# Side-chain swaps in an antibody Fv against a Thermicanus DUF2507 protein

The Fv covered a surface of the Thermicanus DUF2507 domain-containing protein formed by helices, strands and neighbouring loops. The strands presented several basic side chains, while the helices and loops mixed hydrophobic residues with scattered charges.

Target sequence: MSQSLIWFRTEVIPLFLEEYEAPLLYWIGKEIAKREKLNDFISLRLYFEKKGLGRLSIKKKEKDHILLLLHDSPTSSASAASVGTFSLECGLVTYAMEELFQQKGEGSVHWTDTQSESPSLEIKVAFLK

Starting Fv: VH: EVQLVESGGGLVQPGGSLRLSCAASGFSLSKNAMSWVRQAPGKGLEWVSVIDLADSTDYADSVKGRFTISRHNSKNTLYLQMNSLRAEDTAVYYCARDEGPLDVWGQGTTVTVSS VL: DIVMTQSPSFLSASVGDRVTITCRASQGIGKNRAWYQQKPGKAPKLLIYATSRLFSGVPSRFSGSGSGTEFTLTISSLQPEDFATYYCQQGFLGTPWTFGQGTKLEIK

Here is the predicted structure of the unmutated complex.
Amino acid sequence: MSQSLIWFRTEVIPLFLEEYEAPLLYWIGKEIAKREKLNDFISLRLYFEKKGLGRLSIKKKEKDHILLLLHDSPTSSASAASVGTFSLECGLVTYAMEELFQQKGEGSVHWTDTQSESPSLEIKVAFLK
Amino acid sequence: EVQLVESGGGLVQPGGSLRLSCAASGFSLSKNAMSWVRQAPGKGLEWVSVIDLADSTDYADSVKGRFTISRHNSKNTLYLQMNSLRAEDTAVYYCARDEGPLDVWGQGTTVTVSS
Amino acid sequence: DIVMTQSPSFLSASVGDRVTITCRASQGIGKNRAWYQQKPGKAPKLLIYATSRLFSGVPSRFSGSGSGTEFTLTISSLQPEDFATYYCQQGFLGTPWTFGQGTKLEIK
Repeated sequence: MSQSLIWFRTEVIPLFLEEYEAPLLYWIGKEIAKREKLNDFISLRLYFEKKGLGRLSIKKKEKDHILLLLHDSPTSSASAASVGTFSLECGLVTYAMEELFQQKGEGSVHWTDTQSESPSLEIKVAFLK
Repeated sequence: EVQLVESGGGLVQPGGSLRLSCAASGFSLSKNAMSWVRQAPGKGLEWVSVIDLADSTDYADSVKGRFTISRHNSKNTLYLQMNSLRAEDTAVYYCARDEGPLDVWGQGTTVTVSS
Repeated sequence: DIVMTQSPSFLSASVGDRVTITCRASQGIGKNRAWYQQKPGKAPKLLIYATSRLFSGVPSRFSGSGSGTEFTLTISSLQPEDFATYYCQQGFLGTPWTFGQGTKLEIK
């Protein structure tokens, strides 16, 4: 795994974007997913693997939301990583789930295993009425 | 290579019990939702049960209260406990990996319920 | 309560024909729709997922489309190995899964 790419994502981008990091990365994630036509879980998972973003799994689907887990993200092990760092992945996931279920949603990210050196992330897509 | 192999089928009398097993290789059951689907002789596919990563389970109405899906992650094995079996439970039982679609299927194990 | 109606129930066609199988759902629930092929004595195989995406290893003569409550499987040039029963499916984790009743495709 390239240490310079992790450094760029976790240290350089936040300094450059400051308070705009999360909303801009989220929008960029959605735009990438649109251009790559990521509109279902299988295509999304394969894209994450191809780009080295980690391994996605579906944790749970409820009527008004879906929960996914992101495992083995190389960026999540960096000490400088924060929830905002993963707004790019959140945008990618959110777009794909909106397309799959034909329903607008809002994505959010949370750490799930804070005791681990490489904690997993939970990505929630809450569907709007 | 990703594979699913079912076992535990057989002949059983009405009212009896069986436990089906599904051994997975090439992927981790702890990372995927899993389903059981059955097919009665000469009939179509019928979904039976699902277990997700949060260990939430659901069942078809025809088997609810009689069948229990479970898994043993360290053995990488899925189970279907079938109690109070009836003649209409006679079918080939498949386990399948659930990615939204059912993308990997086992070859099935046959359950026959008759006197 | 989602009901899946698959048509036709039986289809007989010649090698090289274009065939279309249609599935109608009682309710539209997005793009999570799939098609499966099952040959006699074998487990089903996934052909199409997310309404129109071709699963890995499936020949390009298979395609899927659909909108609203109706979706279709098309075989553009029927081959002898396409003799099988085809099932549509609509659903996602946490089901219940709803399969169509099947279409038996016989080759003349």

Nothing here was measured: the structures were predicted, and each swap's effect was inferred from the modelled interface. H: and L: mark the binder's heavy and light chains, and unprefixed residues belong to the target. Numbering is sequential along each chain. Each candidate was built on and compared with the reference, the best design up to that point.

## L:Lys31Arg

L:Lys31Arg, in CDR-L1, outperformed the starting design in silico and became the reference. Lysine had formed a salt bridge with Glu99 and a backbone hydrogen bond with Leu100. Arginine kept both, added a hydrogen bond to the Glu99 backbone, and traded contact with Gln102 for Asn39. Its guanidinium group offers more hydrogen-bond donors, which probably suited this helix end.

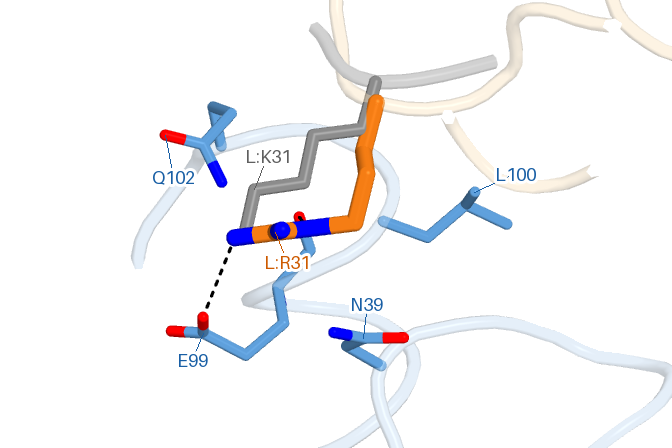
L:Lys31Arg beside Asn39, Glu99, Leu100 and Gln102, with the old side chain gray, the new one orange and target residues blue. These views use one predicted model apiece and draw its polar contacts as dashes; the discussion ignores those that don't recur across predictions.

## L:Leu93Lys

With L:Leu93Lys, in CDR-L3, binding was predicted to be weaker, and the swap was dropped. Leucine had rested against Ile58. Lysine instead lay against Lys63, Phe101 and Phe127, hydrogen-bonding to Gln103 and the Lys63 backbone. Neighbouring L:Phe92 lost Ile58 and Lys61, suggesting that the new contacts did not make up for disturbed hydrophobic packing.

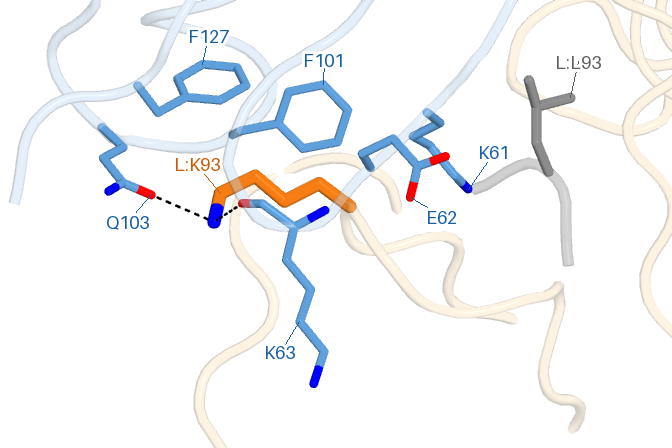
L:Leu93Lys near Lys61, Lys63, Phe101, Gln103 and Phe127, with the old binder superimposed on the new pose.

## L:Asn32Val

L:Asn32Val, in CDR-L1, left predicted binding about the same, so asparagine stayed. Asparagine had touched Leu100, and valine reached Phe101 as well. A small hydrophobic side chain seemed to be tolerated here, though the added contact brought no evident benefit.

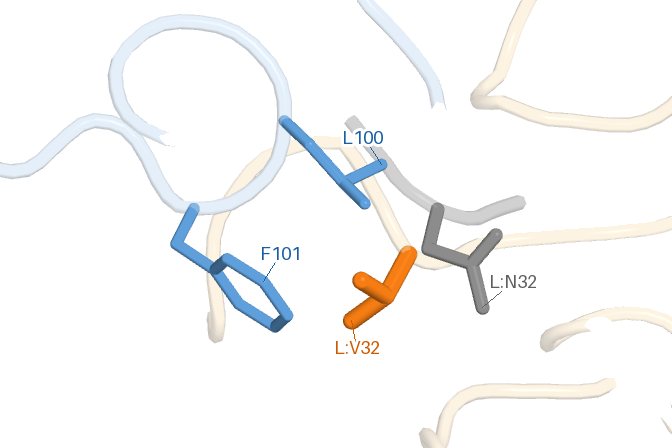
L:Asn32Val next to Leu100 and Phe101.

## L:Phe92Trp

The CDR-L3 candidate L:Phe92Trp underperformed in silico and was set aside. Both rings sat among Ile58, Lys61, Ile66, Leu100 and Phe101, so the contacts alone did not explain the loss. The larger indole may have fitted this mostly hydrophobic site between strands and helix less comfortably.

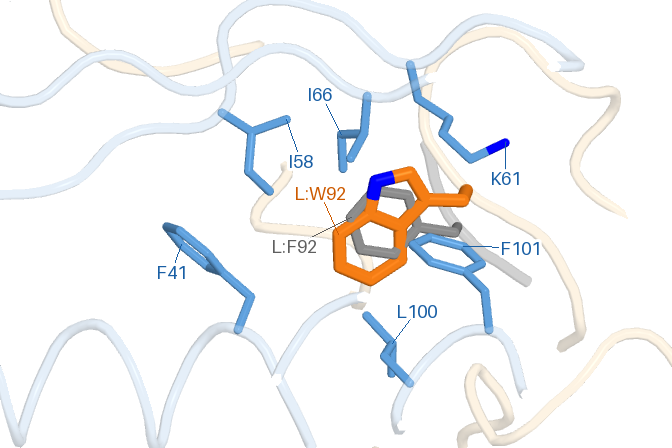
L:Phe92Trp among Phe41, Ile58, Lys61, Ile66, Leu100 and Phe101.

## L:Gly30Ala

L:Gly30Ala, in CDR-L1, was predicted to bind more tightly and became the reference. Glycine had only grazed Leu100 and Gln102, whereas alanine settled against Phe101. The methyl group plausibly filled a small gap beside the ring, and may also have steadied the loop.

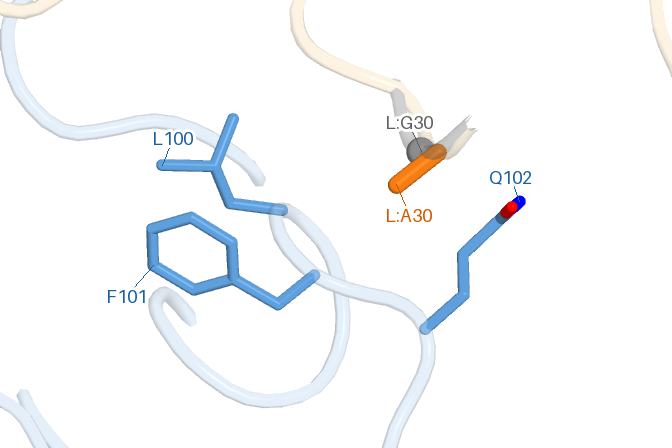
L:Gly30Ala beside Leu100, Phe101 and Gln102.

## L:Arg31Leu

L:Arg31Leu underperformed by a wide margin in silico, and arginine was retained. The Glu99 salt bridge, the hydrogen bonds to the Glu99 and Leu100 backbones, and the Asn39 contact all disappeared, leaving leucine just brushing Leu100. Together with the lysine comparison, this pointed to a need for a long, positively charged donor.

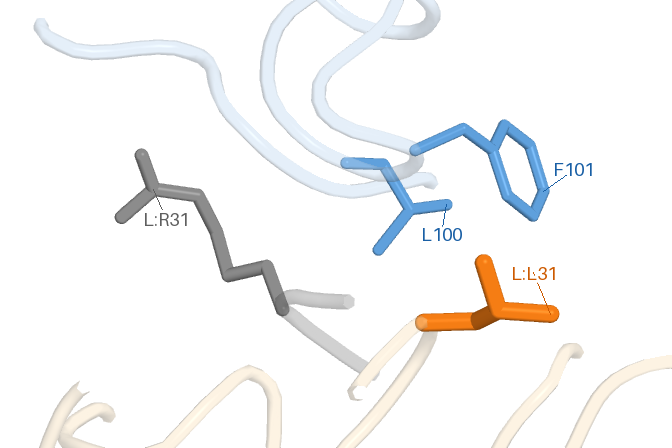
L:Arg31Leu near Leu100 and Phe101, with the old binder superimposed on the new pose.

## L:Asn32Leu

Predicted binding was much weaker with L:Asn32Leu, which was discarded. Asparagine made only marginal contact with Leu100 in this reference, and the candidate could not be placed reliably on the target, so contacts offered no explanation. Since valine had been tolerated, albeit before L:Gly30Ala, leucine's size or shape was a likelier cause than its hydrophobicity.

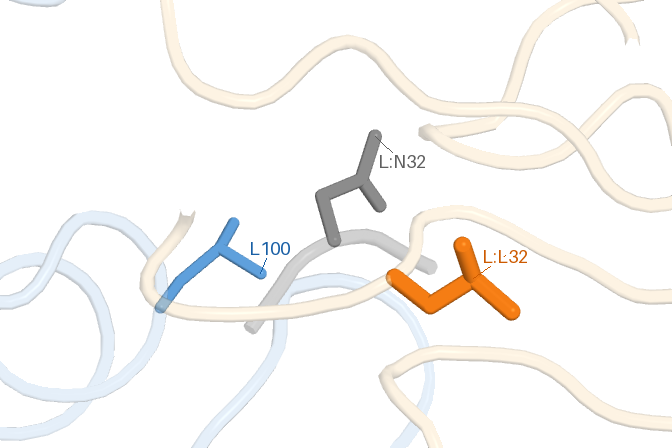
L:Asn32Leu near Leu100, with the candidate superimposed on the earlier design's pose.

## H:Asp52Met

H:Asp52Met, in CDR-H2, was predicted to bind far more weakly and was not kept. Aspartate lay against Lys60 in the reference and had formed a salt bridge with it in the starting model. Methionine barely reached Lys59, and H:Ser56 lost its hydrogen bond to Lys60. Removing the negative charge probably loosened the loop's hold on this basic strand.

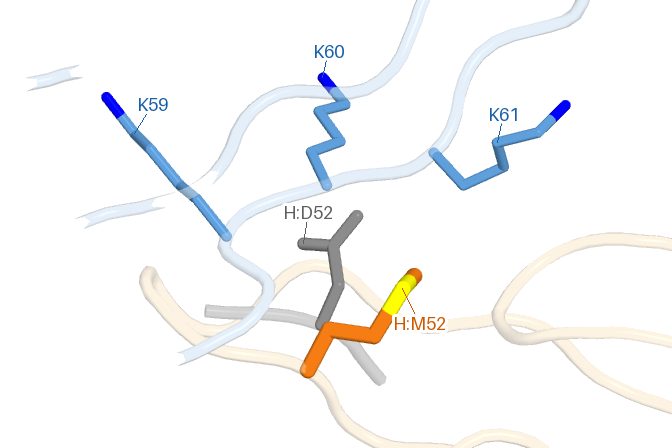
H:Asp52Met beside Lys59, Lys60 and Lys61.

## H:Asp52Ala

H:Asp52Ala also underperformed severely in silico, leaving the reference unchanged. Alanine gave up Lys60 for faint contact with Ile58 and Lys59. H:Leu53 gained Ser57, and H:Ser56 leaned on Lys60 but again lost its hydrogen bond. With both a long and a short neutral replacement faring badly, the missing carboxylate was a better explanation than bulk.

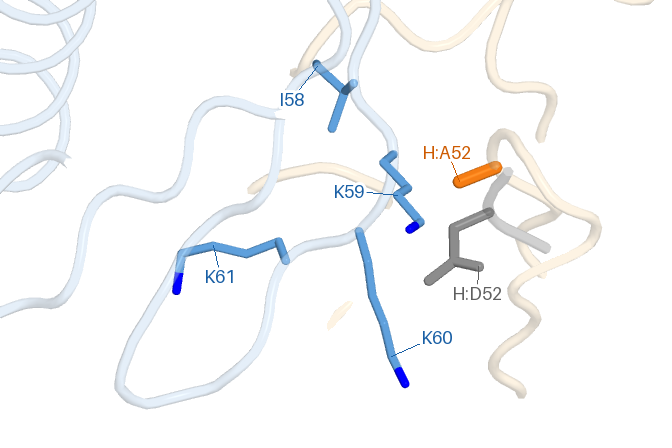
H:Asp52Ala beside Ile58, Lys59, Lys60 and Lys61.

## L:Tyr49Asn

The framework swap L:Tyr49Asn was predicted to weaken binding greatly and was dropped. Tyrosine had lain across Asp40 and Ile42, where a loop enters a helix. The candidate's binding mode was too uncertain to interpret, but a short amide would be expected to cover much less of that surface than a ring.

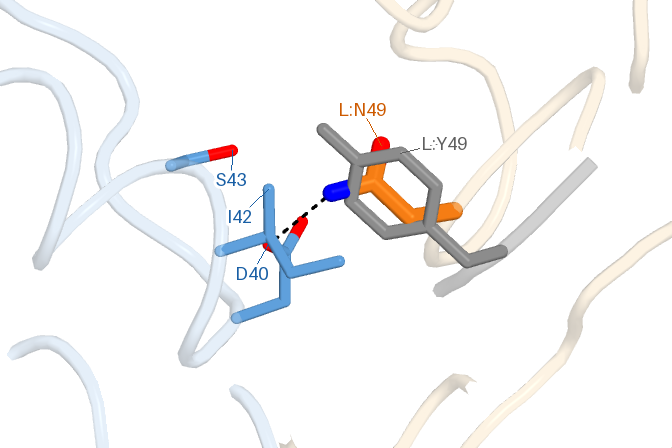
L:Tyr49Asn near Asp40, Ile42 and Ser43.

## H:Lys31Tyr/L:Arg53Lys

The paired swaps H:Lys31Tyr/L:Arg53Lys outperformed the reference in silico, and both were carried forward. In CDR-H1, lysine had placed a positive charge close to Arg55. Tyrosine removed that likely repulsion, hydrogen-bonded to Arg55 and lay against both it and His71.

In CDR-L2, lysine preserved arginine's salt bridge with Asp40 and its hydrogen bonds to Asn39, Ser43 and the Lys37 backbone, while losing the packing against Ser43. Neither swap was tried alone, so the gain could not be assigned to either.

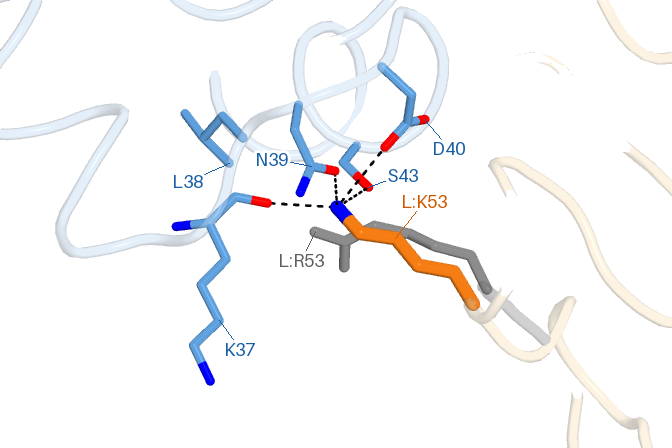
The L:Arg53Lys swap among Lys37, Leu38, Asn39, Asp40 and Ser43.

## L:Ala30Ile

For L:Ala30Ile, the prediction was weaker binding, so alanine remained. Both side chains touched Phe101, and isoleucine found no further partner. Because alanine had also outperformed glycine in silico, the position appeared to suit a methyl group, with a larger branched side chain perhaps crowding the loop.

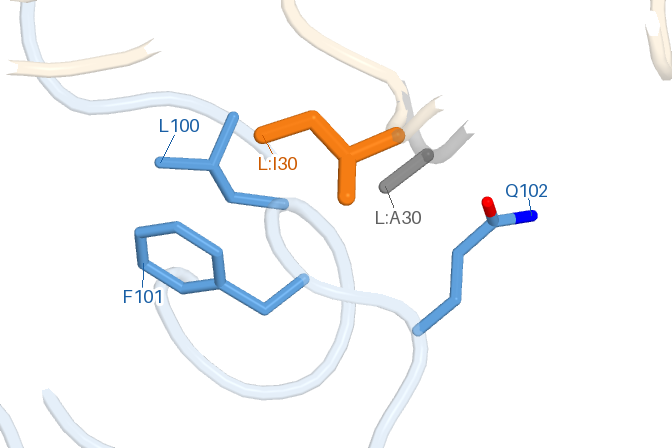
L:Ala30Ile beside Leu100, Phe101 and Gln102.

## L:Tyr49Gln

L:Tyr49Gln underperformed heavily in silico and was discarded. As with asparagine, no dependable placement emerged to compare with tyrosine's contacts on Asp40 and Ile42. A longer amide was no remedy, which suggested that the broad aromatic face mattered.

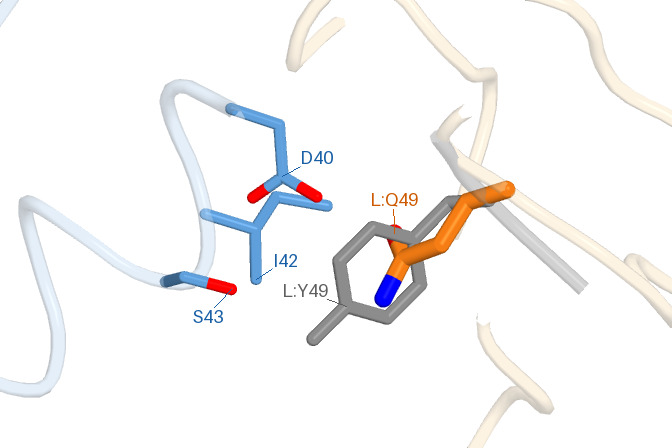
L:Tyr49Gln near Asp40, Ile42 and Ser43.

## L:Ala50Val

The CDR-L2 candidate L:Ala50Val was predicted to bind much more weakly, and the reference stood. Alanine and valine each contacted Asp40, so the contacts left the drop unexplained. Valine's extra methyl groups may have crowded the carboxylate that L:Lys53 paired with.

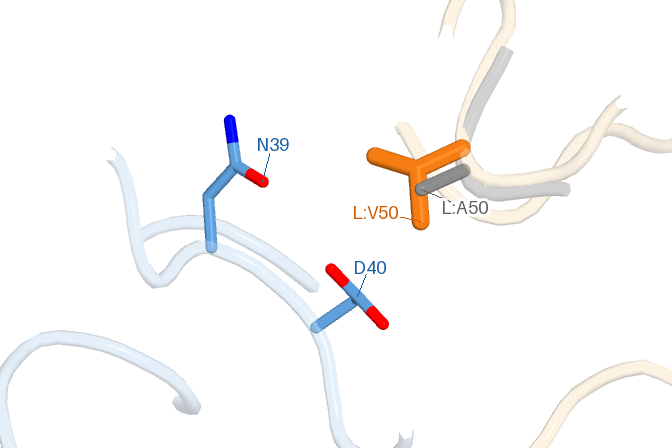
L:Ala50Val beside Asn39 and Asp40.

## The final design

The best design carried H:Lys31Tyr/L:Gly30Ala/L:Lys31Arg/L:Arg53Lys. It far outperformed the starting Fv in silico, and its interface was predicted with confidence.

Final Fv: VH: EVQLVESGGGLVQPGGSLRLSCAASGFSLSYNAMSWVRQAPGKGLEWVSVIDLADSTDYADSVKGRFTISRHNSKNTLYLQMNSLRAEDTAVYYCARDEGPLDVWGQGTTVTVSS VL: DIVMTQSPSFLSASVGDRVTITCRASQGIARNRAWYQQKPGKAPKLLIYATSKLFSGVPSRFSGSGSGTEFTLTISSLQPEDFATYYCQQGFLGTPWTFGQGTKLEIK

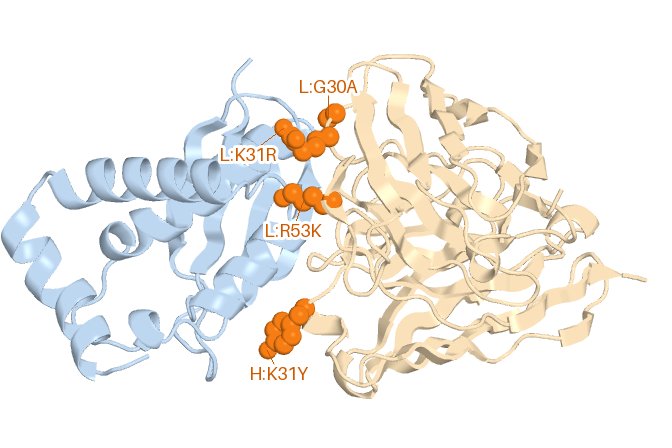
The whole final complex, with the target pale blue, the binder pale orange and side chains that differ from the start as orange spheres.

## What the predictions favored

The predictions favored complementary charges at separate sites: arginine at L:31 for Glu99 and the adjacent backbone, and aspartate at H:52, alongside H:Ser56, for Lys60. Neutral replacements at either position were very costly. Asp40 was paired with a basic residue at L:53 in every reference. Tyrosine at H:31 looked well suited to Arg55 and His71, although it was tested only with L:Arg53Lys.

Hydrophobic contacts appeared to depend on fit. The preferred residues were L:Tyr49 over Asp40 and Ile42, L:Phe92 between the strands and Leu100 and Phe101, and L:Leu93 against Ile58. Alanine was favored at L:30 and L:50, while L:32 accepted asparagine or valine. H:Glu99 bridging to Arg45, H:Pro101 on Ile42 and the backbone hydrogen bond from H:Leu53 to Lys59 also featured in the final model, but were never varied.

The modelled results argued against amides at L:49, lysine at L:93, and extra bulk in the form of isoleucine at L:30, leucine at L:32, valine at L:50 or tryptophan at L:92.